The starting design was a 64-residue helical minibinder, modelled against a DUF2384 domain-containing protein from Comamonadaceae. Every structure and binding outcome here came from computation rather than experiment.

Target sequence: MKGIDMMRNPPSPSVLDEVDSPIVLPAEIIQKLAPVFEVSTTGMVQLLGMSRHVVWRRIHQRKALPPKYQARAMGAIRIYALALDLYGCQTANARREARRWMNDWLREPRLWFGWRKPIEFLGSDVEQKKVLTLIEGIAAGAYM

Starting binder: RRRLDRKAARFMREAERAKKSGGAKALLDVLFDVLVSYRASNGSNPVFRKALRYLYRIYRKAKK

Predicted complex (target, then binder):
């Protein structure tokens, strides 16, 4: 068994793409996200539909978020990233304006959400995709 | 595309500085910035992906 190791166990694009996440988020990333969404760390955990006990324990132990929470945390990061992209994000002022727009947009009741606020829909993978689809459309210059 | 490559190079330099100067806090800040840039590019830049994996490994070993 010598030679090219990559040939013995190549990544299978069809199977591993859905399970093989290249990035594993530390639980402490929630502490960075919370001020972006203008909530406490516990508030951020609640918005993302996560267990407070599980997340706080993993923060103290410097462990990764559980696998089931990874996509929701990454989705929140993408919401912020799309907001920054709208504003060009070259200055502290642009970042501040992007955060203001994002938080105002997330807290405005909207017909697409049954006149509830988009921020109430971040707590499951399915509902969060709806929020992401709308923001991605806005960032691409499409009106939804 | 050239803007994303320059960003990736900057983040690698910031990661090197944070690694040398210490602190889990400094590394977490860099990690967050790279994650934001990674999701803005929709995860297509392999330099960002490798930077994220490296950064997470050294972040876990860093003292608070």
């Amino acid at each position: 068994m010598k030679g090219i190791d990559m040939m013995r166990n190549p990544p299978s694009p069809s199977v591993l793409d859905e399970v093989d996440s290249p990035i594993v988020l530390p639980a402490e990333i929630i502490q960075k996200l919370a001020p972006v969404f203008e909530v406490s760390t516990t508030g951020m955990v609640q918005l993302l539909g996560m267990s407070r006990h599980v997340v706080w324990r993993r923060i103290h132990q410097r462990k990764a978020l559980p696998p089931k929470y990874q996509a929701r945390a990454m989705g929140a990061i993408r919401i912020y990233a799309l907001a920054l992209d709208l504003y060009g994000c070259q200055t502290a002022n642009a970042r501040r304006e992007a955060r203001r727009w994002m938080n105002d947009w997330l807290r405005e009741p909207r017909l697409w959400f049954g006149w509830r606020k988009p921020i109430e829909f971040l707590g499951s993978d399915v509902e969060q995709k709806k929020v992401l689809t709308l923001i991605e459309g806005i960032a691409a210059g499409a009106y939804m | 595309r050239r803007r994303l490559d320059r960003k990736a190079a900057r983040f690698m330099r910031e990661a090197e500085r944070a690694k040398k100067s210490g602190g889990a806090k400094a590394l977490l800040d860099v990690l967050f910035d790279v994650l934001v840039s990674y999701r803005a590019s929709n995860g297509s830049n392999p330099v960002f992906r490798k930077a994220l994996r490296y950064l997470y490994r050294i972040y876990r070993k860093a003292k608070k």

The binder met the target mainly through its second and third helices. On helix 2, Leu28, Leu31, Phe32, Leu35 and Val36 lay along a largely hydrophobic surface that included target Pro26, Ile29, Ile77 and Tyr80. Binder Asp29 met target Lys32, and binder Arg39 reached target Met74, Ile77 and Arg78. On helix 3, Leu52, Tyr56 and Tyr59 followed the target loop from Ile23 to Pro26, while the binder's tail rested by target Arg62.

Each variant was built from and compared with the parent, meaning the best design up to that point. All mutations were in the binder.

## Variant 1: position 29

Introducing Asp29→Leu gave a decline in predicted binding. The aspartate on helix 2 had formed a salt bridge with target Lys32. Leucine still lay against that lysine but could not pair with its charge, which suggested that a polar partner suited the site better. Binder Arg39 also lost contact with target Ile77. The starting design remained the parent.

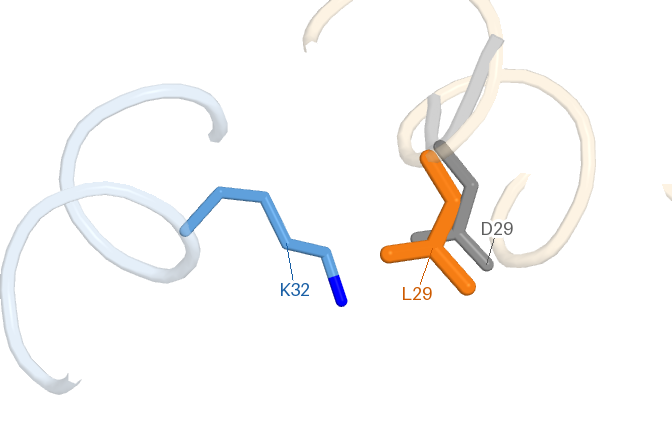
Asp29→Leu beside target Lys32, with the old side chain in gray, the new one in orange and the target in blue. Here and below, any dashes link polar atoms that lie close in one sampled model; only those that persist from model to model count as bonds in the text.

## Variant 2: positions 32, 62 and 63

Grafting Phe32→Tyr + Ala62→Ile + Lys63→Tyr onto the parent greatly loosened its predicted grip. Binder Phe32 had sat among target Ile29, Lys32, Leu33, Val36 and Tyr80, and the two tail residues had been near target Arg62. The variant could not be placed reliably. Burying a hydroxyl in that mostly nonpolar pocket may have been costly, but the tail mutations could also have contributed. None was kept.

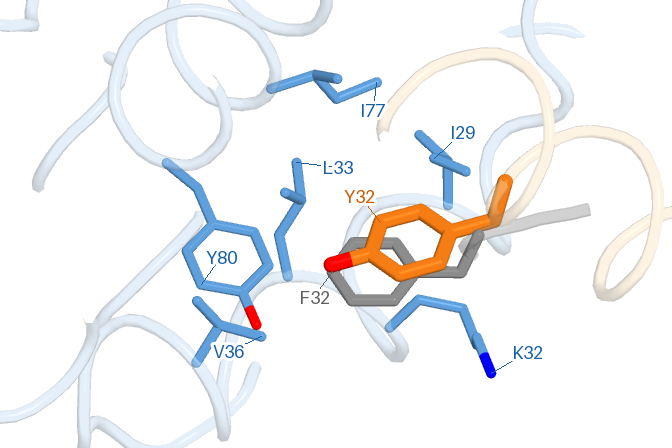
Phe32→Tyr among target Ile29, Lys32, Leu33, Val36, Ile77 and Tyr80.

## Variant 3: position 35

Leu35→Ile on the binder took predicted binding down from the parent. Leucine had spanned target Leu25, Ile29, Met74 and Ile77 from helix 2. Isoleucine held only Met74 and Ile77, and the binder shifted. Since the two side chains are isomers, shape was the likely cause: isoleucine branches closer to the backbone. Leucine stayed.

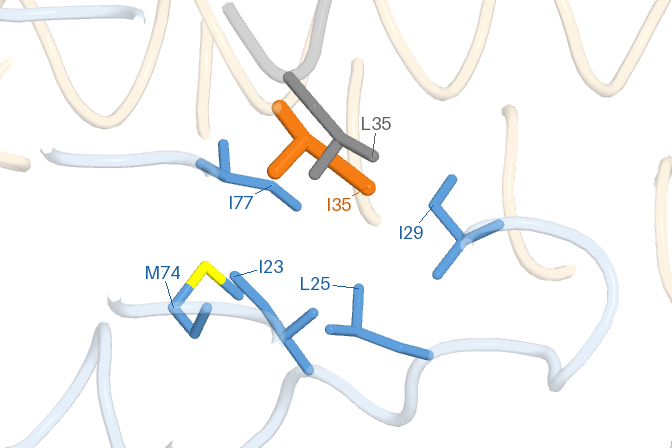
Leu35→Ile with target Ile23, Leu25, Ile29, Met74 and Ile77.

## Variant 4: positions 42, 52 and 59

With Asn42→Leu + Leu52→Ile + Tyr59→Ile, computed binding came out weaker than for the parent. The new loop leucine settled against target Arg78, and position 52 still met target Ile23. Binder Tyr59 had contacted target Pro26 and Arg62 and hydrogen-bonded to Glu28, whereas isoleucine made only a backbone hydrogen bond to Arg62. Losing the tyrosine was a plausible cause, though it was not isolated. The set was dropped.

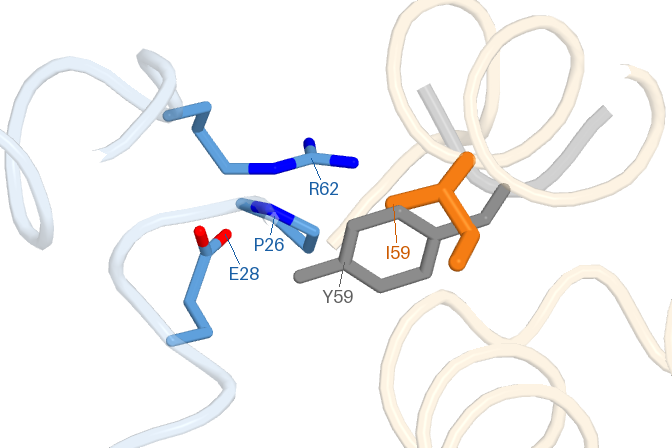
Tyr59→Ile near target Pro26, Glu28 and Arg62.

## Variant 5: position 56

Introducing Tyr56→Asn lowered predicted binding. The ring on helix 3 had covered target Val24 and Pro26, while asparagine offered a hydrogen bond to the Val24 backbone. That bond apparently did not repay the lost nonpolar contact. Binder Tyr59 and Ala62 also lost interactions with target Arg62, and the parent was retained.

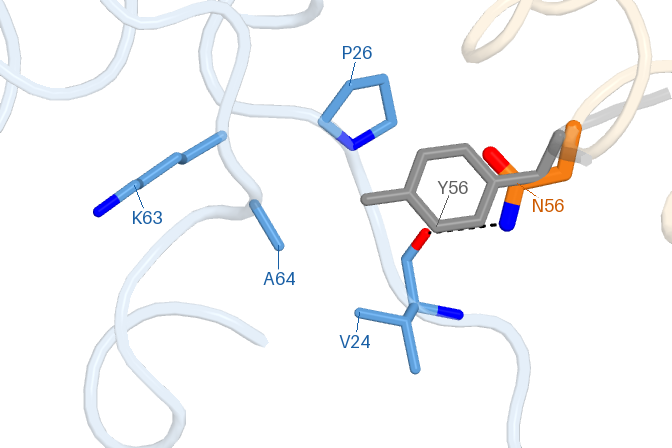
Tyr56→Asn with target Val24, Pro26, Lys63 and Ala64.

## Variant 6: positions 24, 32 and 35

Adding Ala24→Gly + Phe32→Tyr + Leu35→Phe to the parent sharply weakened its modelled hold. No dependable binding arrangement emerged, so there were no new contacts to read. Binder Phe32 and Leu35 had both rested on target Ile29, and enlarging them may have crowded that surface. Glycine could also have destabilized helix 2. These effects were not separable, and the variant was discarded.

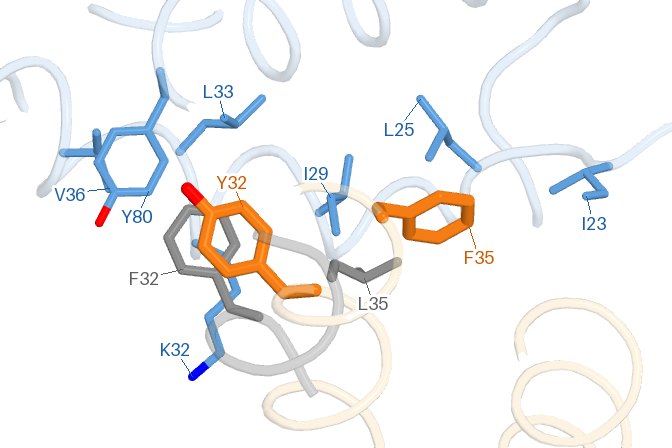
Phe32→Tyr + Leu35→Phe amid target Ile23, Leu25, Ile29, Leu33 and Tyr80.

## Variant 7: positions 24, 31 and 56

Ala24→Glu + Leu31→Val + Tyr56→Phe on the binder put predicted binding below the parent's. The glutamate gained a salt bridge with target Arg62, but the shorter valine lost the leucine's contact with target Pro26. Phenylalanine met target Ile23 and Pro26 instead of Val24 and Pro26, and the binder moved. The new polar contacts seemed insufficient to offset the altered packing, though no single mutation could be blamed. The parent stood.

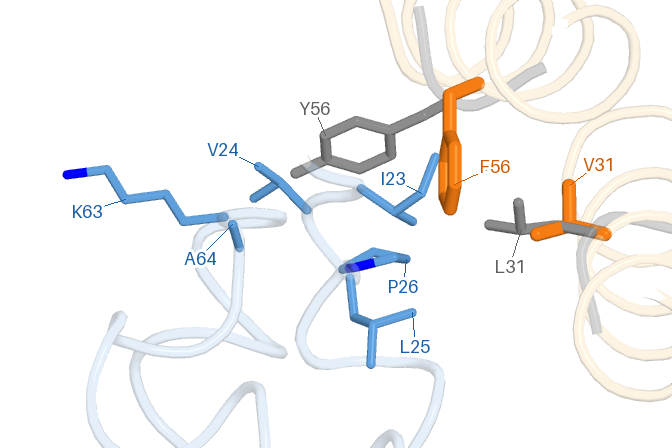
Tyr56→Phe + Leu31→Val along target Ile23, Val24, Leu25 and Pro26.

## Variant 8: position 60

With Arg60→Asp, predicted binding came out about equal to the parent's. This helix 3 arginine had only grazed target Arg62, and aspartate found no lasting partner. Hydrogen bonding to target Arg62 passed from binder Ala62 to binder Lys63, suggesting an adaptable edge of the interface. The mutation was not adopted.

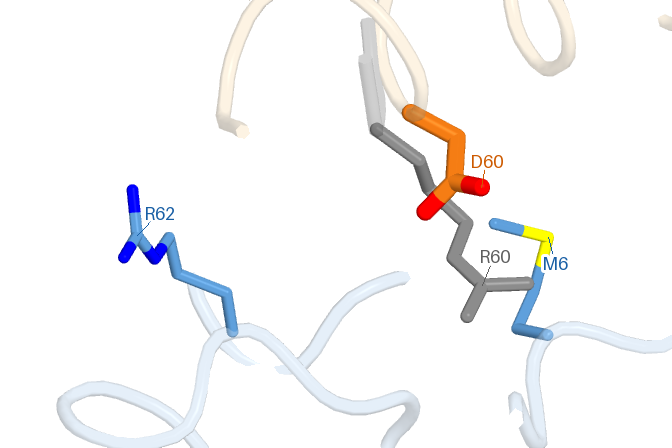
Arg60→Asp with target Met6 and Arg62.

## Variant 9: positions 28, 32 and 42

Introducing Leu28→Phe + Phe32→Tyr + Asn42→Asp brought a steep decline in predicted binding. Binder Leu28 had leaned on target Glu28 and Lys32, one helical turn from binder Phe32. The variant had no trustworthy placement and was set aside. All three variants carrying Phe32→Tyr had behaved this way, which cast suspicion on the tyrosine, although it was never tested alone.

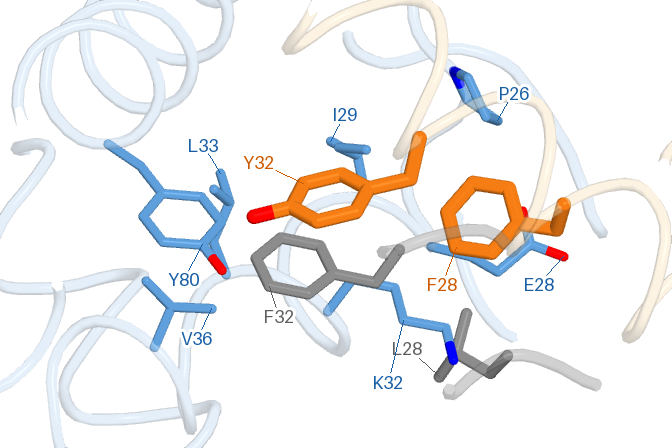
Phe32→Tyr + Leu28→Phe with target Glu28, Ile29, Lys32, Leu33 and Tyr80.

## Variant 10: position 36

Grafting Val36→Thr onto the parent loosened its computed grip. The helix 2 valine had touched target Tyr80 and Ala81, and threonine kept only Tyr80. The binder shifted, and its Leu35, Tyr38 and Arg39 lost target Ile29, Ile23 and Ile77, respectively. Threonine is close to valine in shape, so its polarity was the probable problem. Valine stayed.

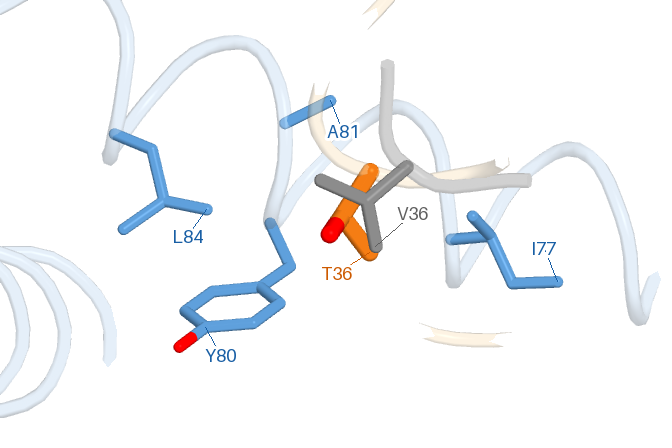
Val36→Thr facing target Ile77, Tyr80, Ala81 and Leu84.

## Variant 11: position 36

Val36→Tyr on the binder sent predicted binding far below the parent's. The complex was too uncertain to show what replaced valine's contacts with target Tyr80 and Ala81. A large ring probably lacked room against that target helix. Together with the threonine result, this pointed to a compact, nonpolar site. The parent was unchanged.

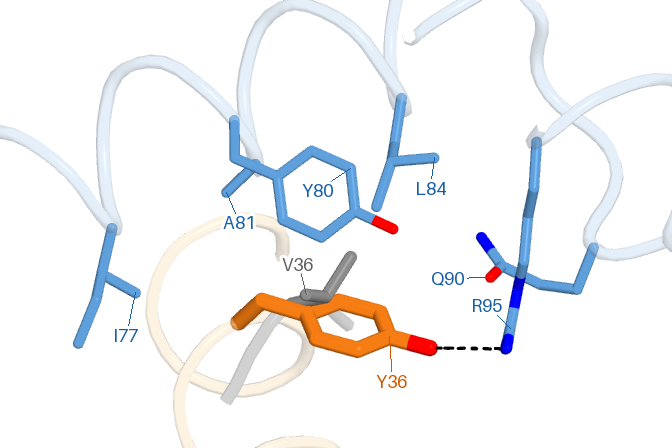
Val36→Tyr with target Ile77, Tyr80, Ala81, Leu84, Gln90 and Arg95.

## Variant 12: position 39

With Arg39→Ala, predicted binding came out stronger than for the parent. The helix 2 arginine had held its positive charge close to target Arg78. Alanine gave up target Met74 but kept contact with Ile77 and Arg78, including the backbone hydrogen bond to Arg78. Binder Tyr38 picked up Met74, and binder Asn42 closed in on Arg78. Relief of charge repulsion was the likely benefit. This variant became the parent.

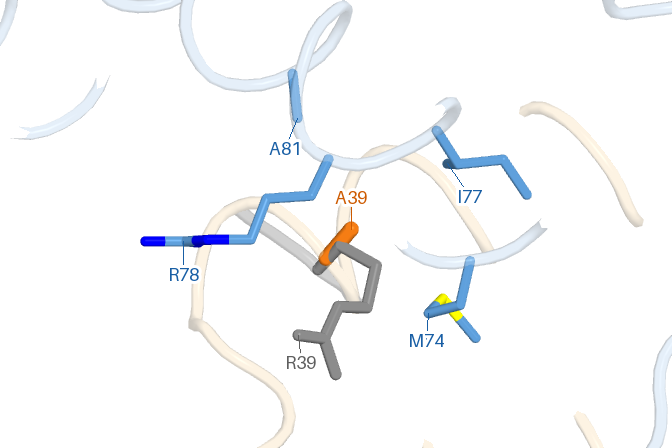
Arg39→Ala with target Met74, Ile77, Arg78 and Ala81, the old binder overlaid on the new pose.

## Variant 13: position 49

Introducing Arg49→His produced no clear shift in predicted binding. Both side chains reached target Ile23 from helix 3, and histidine also made a hydrogen bond to the backbone of target Ser21. Either seemed able to serve this stretch of target loop, and arginine was retained.

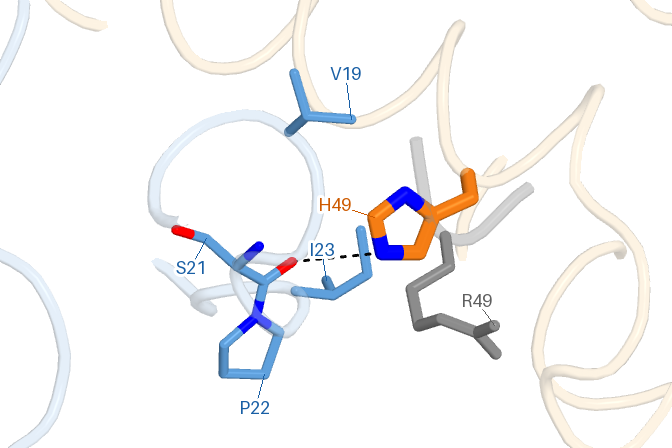
Arg49→His beside target Val19, Ser21, Pro22 and Ile23.

## Variant 14: positions 13, 29 and 52

Grafting Arg13→Lys + Asp29→Ser + Leu52→Ala onto the parent improved its predicted grip. Position 13, on helix 1, had no stable target contact before or after. Serine replaced the salt bridge to target Lys32 with a hydrogen bond, preserving a polar link that leucine had lacked. Alanine still touched target Ile23.

Elsewhere, binder Leu28 gained target Ile29, binder Leu35 gained target Ile23, and binder Arg53 hydrogen-bonded to the backbone of target Pro22. Smaller side chains may have allowed closer seating, but no mutation could be credited alone. All three were carried into the new parent.

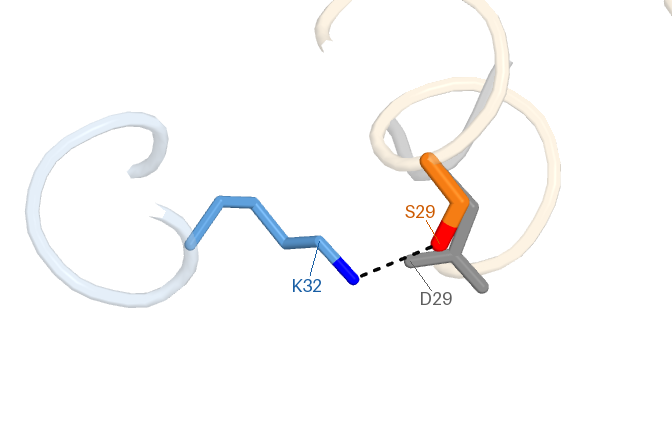
Asp29→Ser next to target Lys32.

## Variant 15: position 39

Ala39→Glu on the binder left predicted binding roughly flat against the parent. Glutamate added a salt bridge with target Arg78 and contact with target Met74, while binder Asn42 lost Arg78. Avoiding a positive charge here appeared to matter more than supplying a negative one, perhaps because pairing charges means stripping water from them. Alanine stayed.

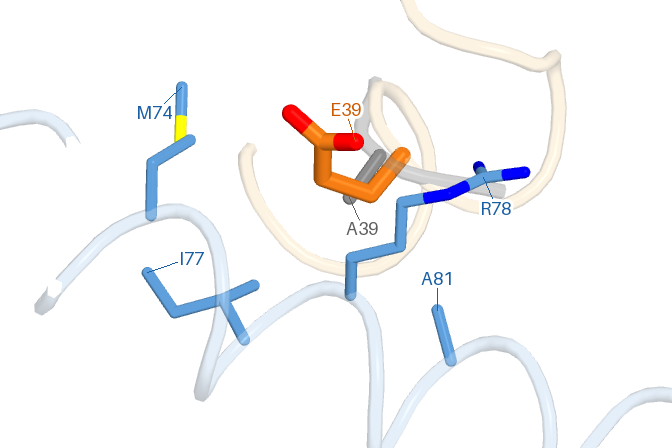
Ala39→Glu with target Met74, Ile77, Arg78 and Ala81.

## Variant 16: position 28

With Leu28→Asp, modelled binding came out much weaker than for the parent. Leucine had lain across target Glu28, Ile29 and Lys32, and aspartate kept only Lys32. Binder Leu35 and Ala52 also lost target Ile23. The mutation removed nonpolar surface and put a negative charge near target Glu28, and both probably hurt. It was rejected.

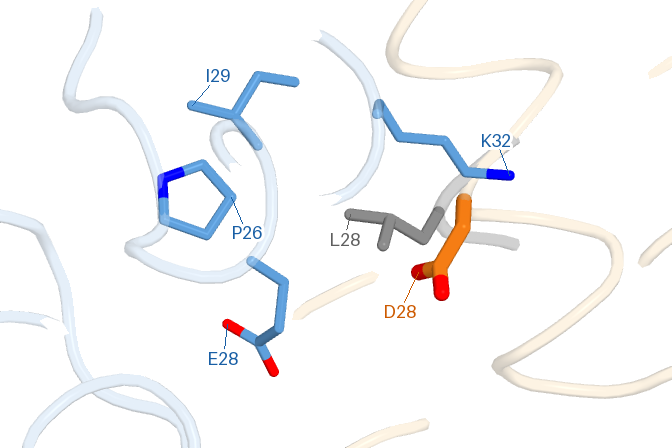
Leu28→Asp near target Pro26, Glu28, Ile29 and Lys32.

## Variant 17: positions 25, 36 and 46

Introducing Lys25→Asp + Val36→Thr + Pro46→Arg reduced predicted binding. The aspartate formed a new salt bridge with target Lys32, threonine kept target Tyr80 and Ala81, and position 46 still had no regular partner. However, the binder shifted, its Leu28 lost target Ile29, and its Tyr59 lost target Arg62. The result agreed with that of Val36→Thr alone, without clearing the other mutations. None was carried forward.

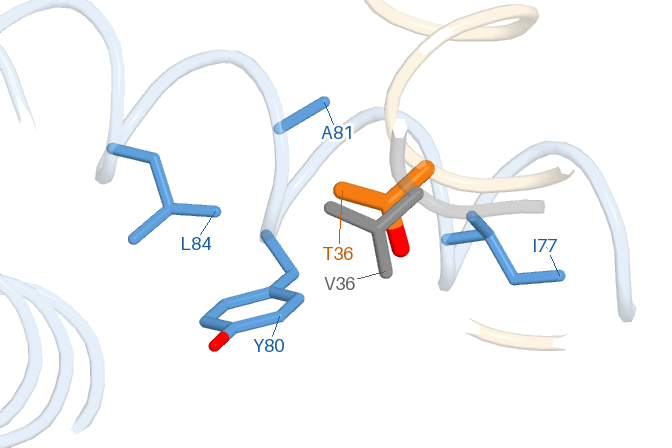
Val36→Thr with target Ile77, Tyr80, Ala81 and Leu84.

## Variant 18: position 40

Adding Ala40→Gly to the parent left its predicted hold essentially unchanged. Near the end of helix 2, both residues only skimmed target Arg78 and Ala81, so the methyl group seemed to contribute little. The parent kept alanine.

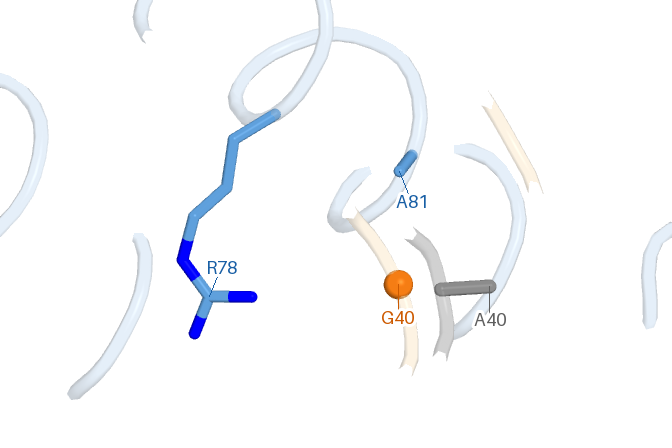
Ala40→Gly beside target Arg78 and Ala81.

## Variant 19: position 28

Leu28→Val on the binder kept computed binding about level with the parent. Valine preserved the contacts with target Glu28, Ile29 and Lys32. Set against the aspartate result, this suggested that nonpolar character mattered more here than exact length. Leucine was retained.

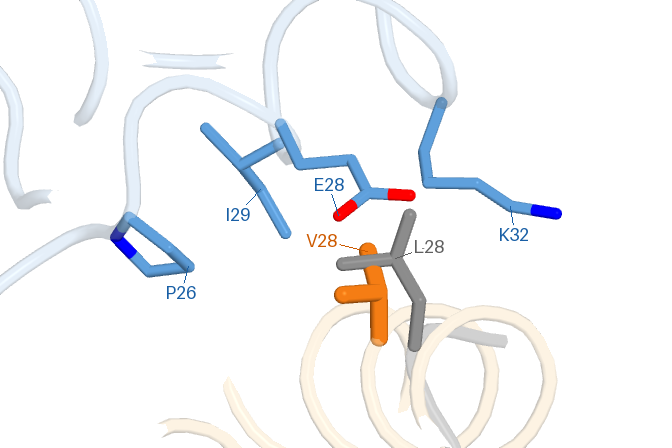
Leu28→Val near target Pro26, Glu28, Ile29 and Lys32.

## The resulting design

Variant 14 was the best design overall. It carried Arg13→Lys + Asp29→Ser + Arg39→Ala + Leu52→Ala, had a confidently modelled interface and was predicted to bind better than the start.

Final binder: RRRLDRKAARFMKEAERAKKSGGAKALLSVLFDVLVSYAASNGSNPVFRKAARYLYRIYRKAKK

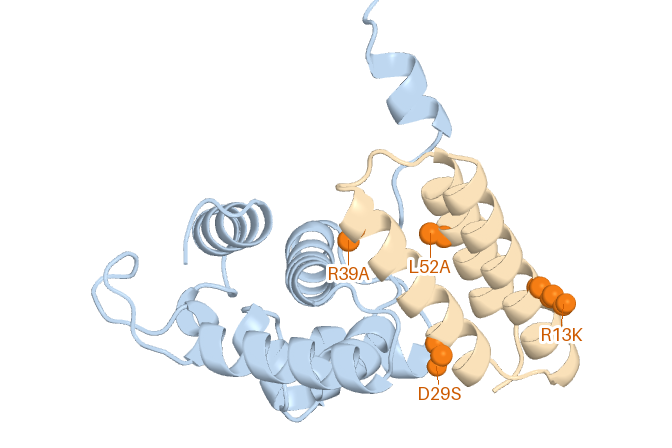
The whole final complex, with the target in pale blue, the binder in pale orange and side chains that differ from the start as orange spheres.

## What the predictions favored

The predictions favored a closely fitted nonpolar face on binder helix 2, laid over target Ile29, Ile77 and Tyr80. That meant leucine or valine at 28, phenylalanine at 32, leucine rather than isoleucine at 35, and valine at 36. Binder Leu31, Tyr56 and Tyr59 covered the region around target Pro26, and variants replacing them fared worse, though only Tyr56 was changed alone.

Around that core, the models preferred alanine or glutamate to arginine at binder position 39, next to target Arg78, and a polar residue at 29, facing target Lys32. Serine at 29 and alanine at 52 belonged to a favorable combination, while positions 40, 49 and 60 tolerated the substitutions tried.

The predictions argued against aspartate at binder position 28, a polar or bulky side chain at 36, a positive charge at 39 and, probably, tyrosine at 32. No variant that added a salt bridge improved predicted binding, so preserving the nonpolar fit and removing like-charge repulsion appeared to be worth more than adding charge pairs.